The target is an ABM domain-containing protein from Hyphomicrobiales.

Target sequence: MTHALNLVIPIKQDAETKEKLRNLEAIFASQVQGEIERALKKSKIVHFARVFVIDDKYILVITEYEGDHEEYTEFFRNELPGVFGHIFALADLDVDVTNPVAFWEASMSCNRRSLGTATDGSTDYHGKPAGWLFSAYGHRTVREMQDLVGDQD

Starting binder: GKEEKVNARYEGFNRMFDIFEEALKDPDGKKADKIVREYEELIAFYKENGLDDDAEIARRALEEYRRQQ

Structure prediction before any mutation:
């Protein structure tokens, strides 16, 4: 079952934090993107992912992933602690990314439910109906899609 | 174990970010030898911790840095 993650992370508005944001943006394409791509490929469960900034006030981490919510979060803590550490350091949050419980709680505190209601039986991590997520291809896994389209050379 | 690799990835990314910030503050390339050495030490750090994929990303970052010098 594919789930939406919508992390909306508030950015501290002081000059030092905005300079760190500028540096993160400057390094993103050359180095951060490669780190994220490695983790996404290794996961075998992420369909789409993107990171963007709104008005220097919010940094958003938006993904469509399959499987257990807690396993997803712990996987990315293990693979990308530095990336998420820098992102959370921009926030009004004080997050210890080396602590699994703190990382989970911070991530869930930033997660925003999509509008609408899932039509495919998808549930959030509390077992409640998830927000709406549309797929033109139905509920195919990353592995099933790769097998169908031939991800070989 | 697992937490050792998490801590190493965390430390390694922080060092990579610090190297990048240092390079931004050195537009004339006066510290290029130091910055290259820091990238090389980071690559070795990743390899020593069994993080070969992270080491490869750092190596490509060093290549890009050298191309810009």

Every structure and binding effect described here is a computed prediction, and none has been measured experimentally.

## Step 1: F17

Problem: The starting binder is our template, the design that each step modifies and is compared with. Its F17, on helix 1, rests against target N23, L24, I27 and H86. What does F17→N do?

Solution: The variant is a far poorer predicted binder, with no reliable placement on the target. A small polar amide probably cannot cover this largely hydrophobic patch.

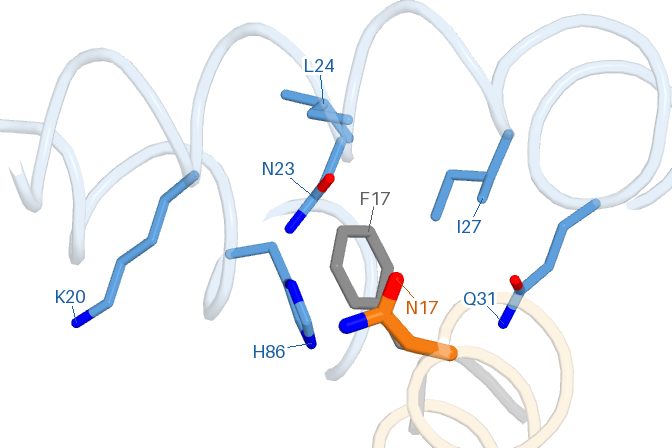
F17→N near target N23, L24, I27 and H86, with the old side chain gray, the new one orange and target residues blue. These views use one predicted model apiece and draw its polar contacts as dashes; a bond that most other predictions lack is treated as absent in the text.

## Step 2: Y10 and F17

Problem: Binder Y10 lies against target P81, G82, V97 and T98. What if Y10→R accompanies F17→L at the I27 patch?

Solution: The calculation strongly disfavors the pair and finds no convincing complex. Leucine stays hydrophobic, so the charge placed on a mostly nonpolar surface at position 10 is a suspect, though neither replacement is tested alone.

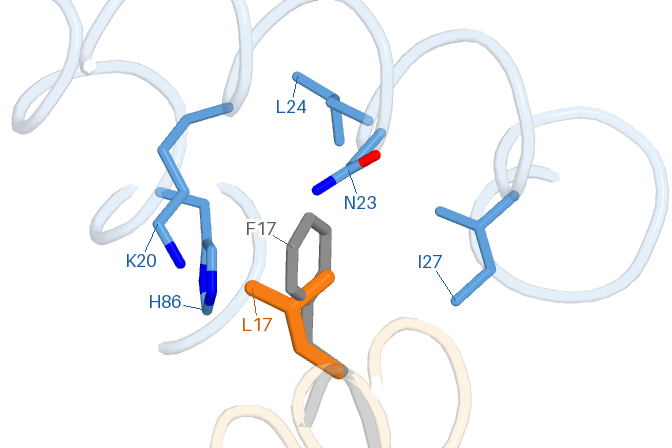
F17→L, laid onto the template's pose, near target N23, L24, I27 and H86.

## Step 3: E3 and E21

Problem: Binder E3 forms a salt bridge with target R77, close to the like-charged E74. Binder E21 pairs with target K20 and hydrogen-bonds to N23. How do E3→W and E21→T fare?

Solution: Predicted binding is much weaker, and the pose is uncertain. Removing salt bridges at both ends of helix 1's contact surface may leave it poorly anchored.

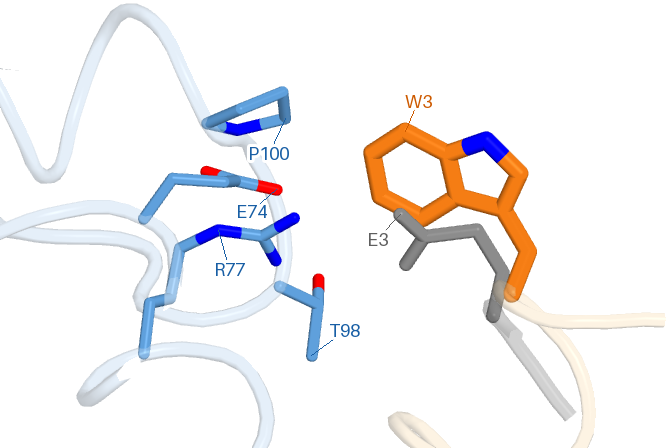
E3→W near target E74, R77 and T98.

## Step 4: E3

Problem: Suppose E3→Y is the only replacement, removing the binder's charge beside target E74 and R77. Which way does the prediction move?

Solution: This is a poorer predicted binder. The tyrosine only grazes target T98, suggesting that the attraction to R77 is worth more than relief from E74.

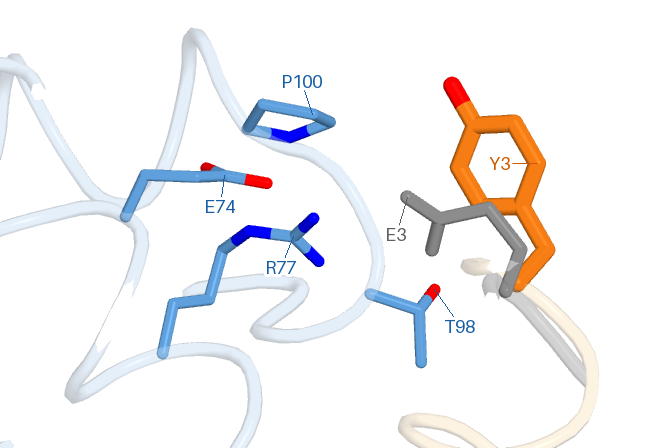
E3→Y near target E74, R77 and T98.

## Step 5: Along helix 1

Problem: Binder V6 touches target N78 and P81, while F13 sits against V32, G82, V83 and H86. Binder E21 contacts target K20 and N23, and binder L24 brushes N23. What follows from V6→H, F13→E, E21→Q and L24→Q?

Solution: The set is heavily disfavored by the calculation, which cannot settle on a binding mode. Burying a carboxylate in F13's hydrophobic site is a plausible cause, but the other replacements may contribute.

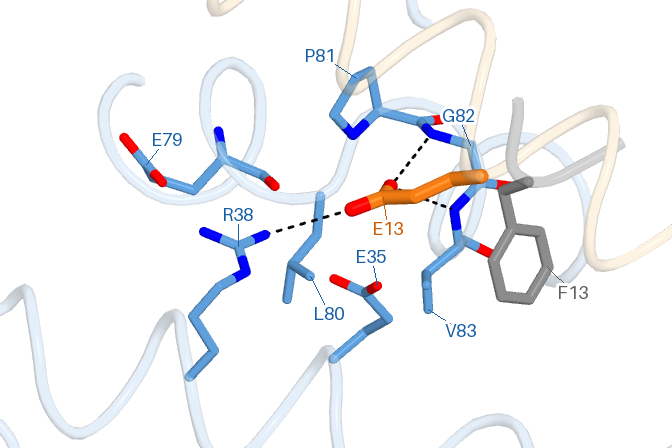
F13→E near target P81, G82 and V83.

## Step 6: L24 and D54

Problem: Binder L24 just reaches target N23. On helix 3, D54 forms a salt bridge with target R38 but lies near E35. What about L24→M with D54→T?

Solution: The pair gives a better predicted binder and becomes the template. M24 meets target A26, and T54 hydrogen-bonds to R38. Binder D53 takes up a salt bridge to R38, though near target E79. Threonine may keep the polar contact without repelling E35, but methionine could share the credit.

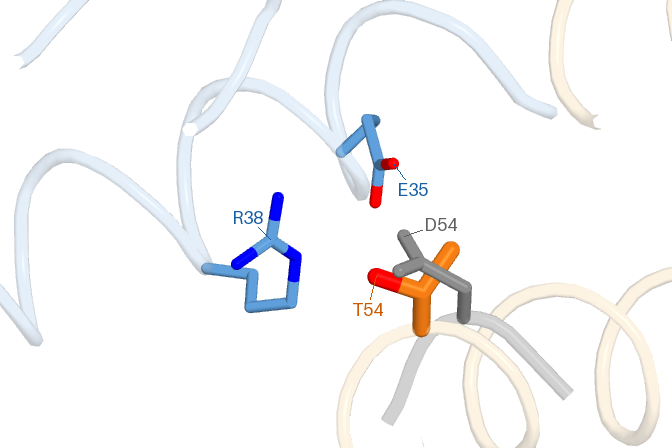
D54→T beside target E35 and R38.

## Step 7: N14

Problem: Binder N14 hydrogen-bonds to target H86. How does N14→L compare?

Solution: It is predicted to bind more weakly. L14 finds no lasting partner, and T54 loses its bond to R38, although binder K2 now touches target N78. Leucine seemingly gives up a polar contact without supplying packing in return.

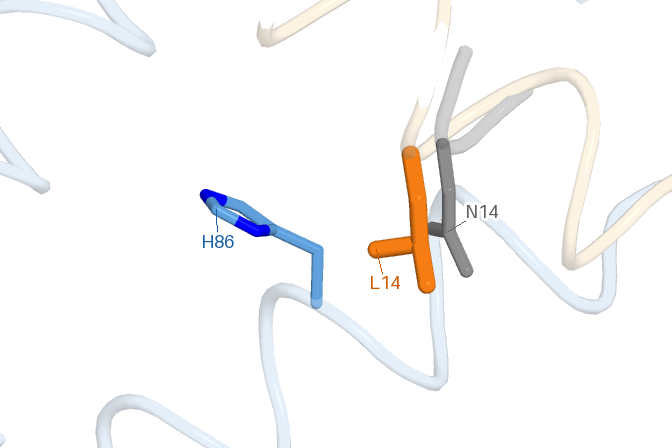
N14→L beside target H86.

## Step 8: R9 and F20

Problem: Binder R9 forms a salt bridge with target E79 and leans on P81, with R38 and K42 nearby. Binder F20 covers target A26, I27 and Q31. What happens with R9→E and F20→R?

Solution: Predicted binding drops sharply, leaving no trustworthy pose. Glutamate would face the negative E79, and arginine would bring charge against I27. Either could be responsible.

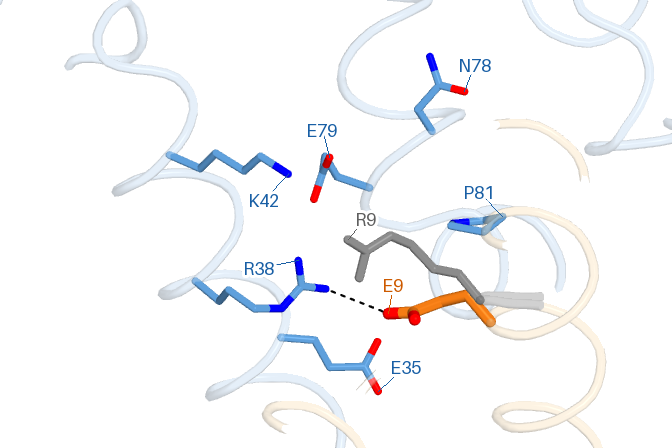
R9→E among target R38, K42, E79 and P81.

## Step 9: V6 and F20

Problem: Now take V6→I, against target N78 and P81, and F20→H, against target A26, I27 and Q31. What do you expect?

Solution: The calculation disfavors the pair. I6 keeps valine's partners, but H20 retains only I27, and T54 loses its bond to R38. The more polar ring may suit this surface less well.

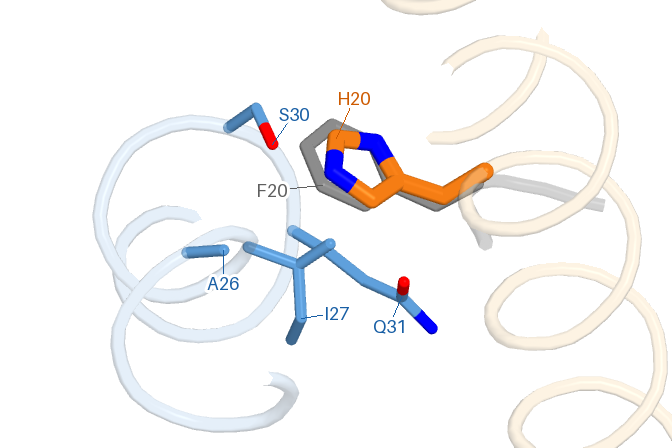
F20→H near target A26, I27 and Q31.

## Step 10: K2, F17, F20 and M24

Problem: Binder K2 pairs with target E74 near R77. Binder F17, F20 and M24 together cover the target from N23 to Q31, and F17 also reaches H86. How do K2→Q, F17→I, F20→A and M24→L fare?

Solution: The variant is predicted to bind more tightly, and all four replacements enter the template. Q2 hydrogen-bonds to target N78, I17 touches I27 and H86, and A20 meets I27 and Q31. The restored L24 now contacts target N23, A26 and I27, while E21 loses its bond to N23. Smaller nonpolar side chains may let helix 1 settle closer, though no replacement is isolated.

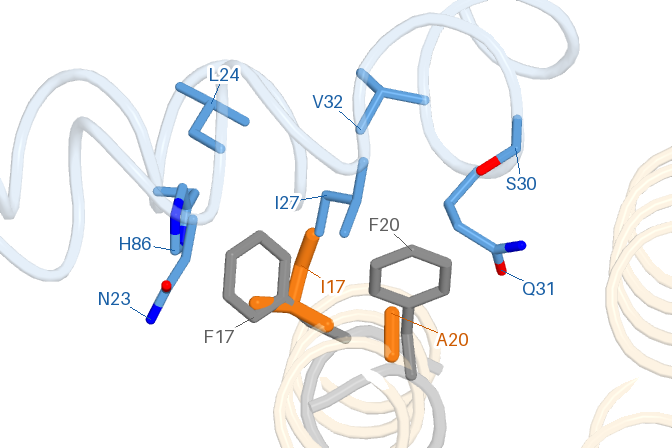
F17→I and F20→A near target I27, Q31 and H86.

## Step 11: A61

Problem: Binder A61, on helix 3, lightly touches target S30 and Q31. What does A61→G do?

Solution: Glycine is favored by the calculation and joins the template. Its backbone hydrogen-bonds to Q31, which also packs against binder Y39 from helix 2. E21 regains its bond to N23, while I17 leaves I27. Glycine usually destabilizes helices, but losing the methyl group probably makes room for Q31.

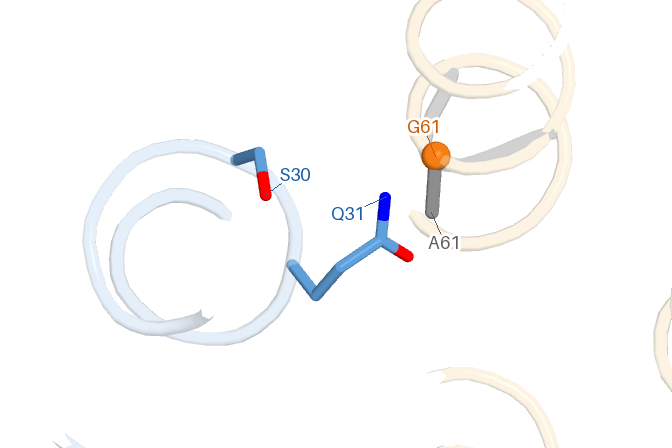
A61→G beside target S30 and Q31.

## Step 12: A20 and helix 3

Problem: Binder A20 meets target I27 and Q31, and D53 forms salt bridges with R38 and K42. Binder I57 lies on target G34, E35 and R38, and E64 on S30. What of A20→L, D53→N, I57→V and E64→A?

Solution: The result is a much poorer predicted binder. L20 and V57 keep their positions' partners, and V57 adds a backbone bond to Q31. However, N53 forms no salt bridges, A64 leaves S30, and Y39 stops packing on Q31. Lost charge pairing and crowding at position 20 are both possible causes.

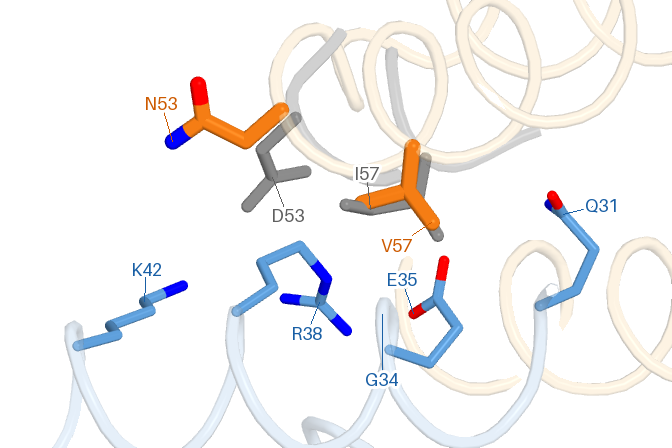
I57→V and D53→N near target G34, E35, R38 and K42.

## Step 13: Across the three helices

Problem: Binder R9 pairs with target E79, F13 lies on V32 and V83, Y39 hydrogen-bonds to Q31, and E64 touches S30. What results from R9→M, F13→R, Y39→I and E64→P?

Solution: The design is predicted to bind far more weakly, and no dependable complex emerges. Charge enters F13's hydrophobic site, polar partners disappear, and proline may distort helix 3. These effects cannot be separated.

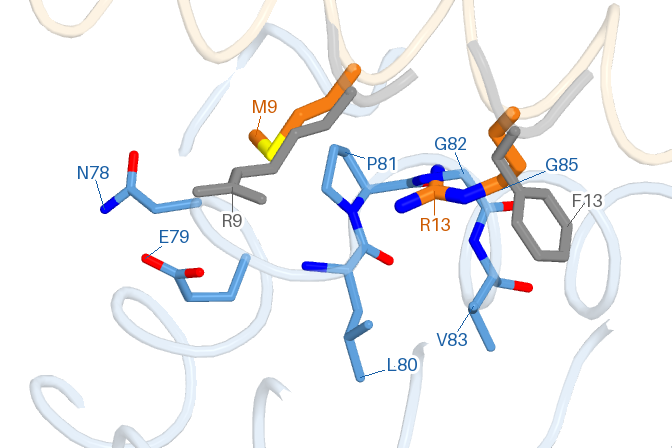
R9→M and F13→R, laid onto the template's pose, near target E79, P81, G82 and V83.

## Step 14: E3, R9, M16 and L24

Problem: Binder E3 and R9 pair with target R77 and E79, respectively. Binder M16 touches target Q31, and L24 covers N23, A26 and I27. How do E3→N, R9→H, M16→K and L24→H compare?

Solution: The calculation strongly disfavors them. K16 gains a salt bridge to target E35, and H9 bonds to the E79 backbone, but N3 and H24 hardly reach the target. D53 also loses K42, and G61 its bond to Q31. The new contacts apparently cannot offset the lost salt bridges and packing.

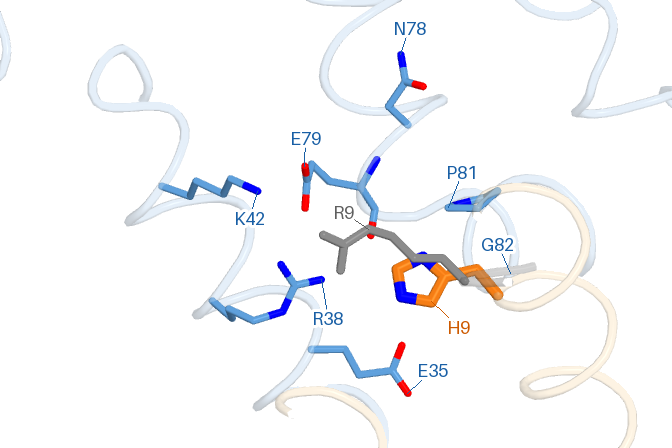
R9→H among target R38, K42, E79 and P81.

## Step 15: L24

Problem: Binder L24 rests on target N23, A26 and I27. What does L24→V do alone?

Solution: Valine makes a far poorer predicted binder. It holds no steady target contact, and both the packing of Y39 and the backbone bond of G61 with Q31 are lost. Binder Y10, N14 and I17 gain contacts, suggesting a shifted pose. Valine is probably too short, and its branching suits a helix less well.

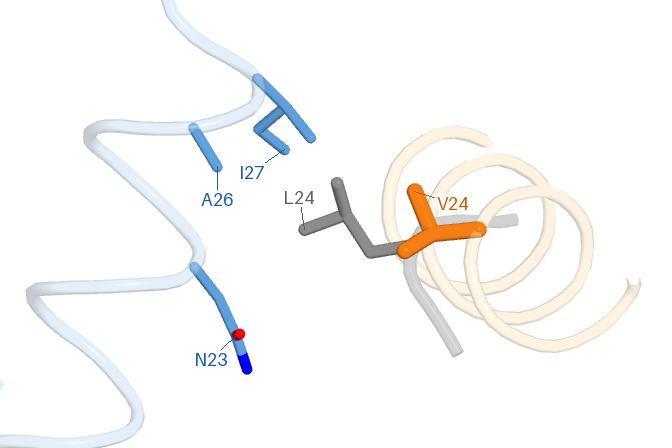
L24→V near target N23, A26 and I27.

## Step 16: R9 and L24

Problem: Binder R9 contacts target E79 and P81, and L24 covers N23, A26 and I27. What happens with R9→M and L24→T?

Solution: Predicted binding is again much weaker. M9 keeps the packing without the salt bridge, and T24 only skims N23. E21 loses its bond to N23, and D53 its salt bridges. Threonine likely shares valine's short reach, so the cost of R9→M remains unknown.

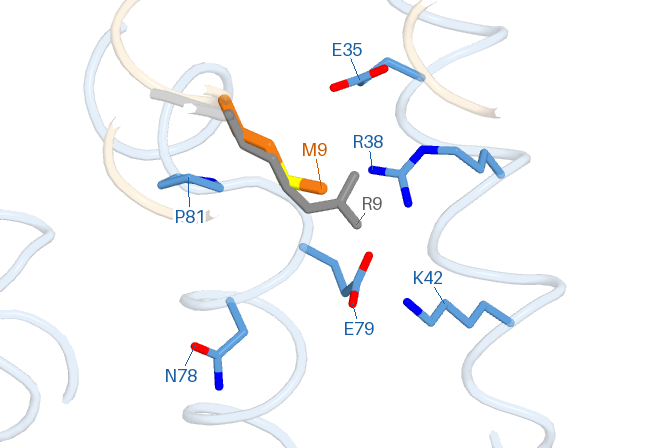
R9→M among target R38, K42, E79 and P81.

## What the target wants

The best design is the template from step 11, carrying K2→Q, F17→I, F20→A, D54→T and A61→G. It is a far better predicted binder than the start, with a confidently modelled interface.

Final binder: GQEEKVNARYEGFNRMIDIAEEALKDPDGKKADKIVREYEELIAFYKENGLDDTAEIARRGLEEYRRQQ

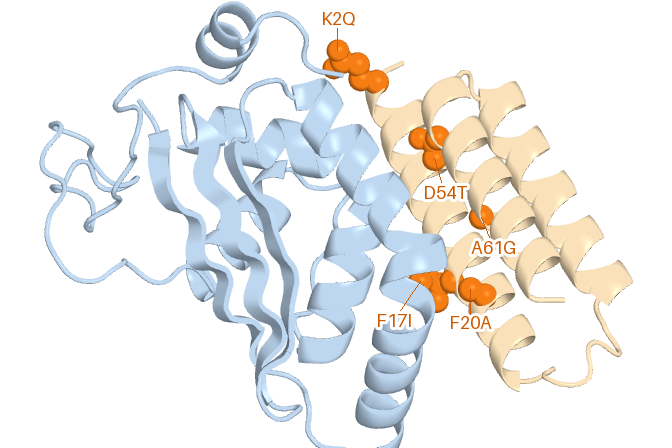
The final complex, with the target pale blue, the binder pale orange and side chains that differ from the start as orange spheres.

The predictions favor a hydrophobic stripe on binder helix 1: V6 and Y10 at target P81, F13 at V32 and V83, I17 at H86, and a small A20 at I27. Position 24 appears to need the reach of leucine or methionine.

Around that stripe, they favor binder E3 facing target R77, R9 facing E79, E21 bonding to N23, and D53 and a neutral T54 facing R38. Binder I57 packs alongside, while G61 and Y39 receive target Q31.

The calculations disfavor asparagine at 17, leucine at 14, short branched residues at 24 and loss of the acid at 3. Charges at 10, 13 or 20 and removal of R9 also look unfavorable, though that evidence comes only from combined replacements.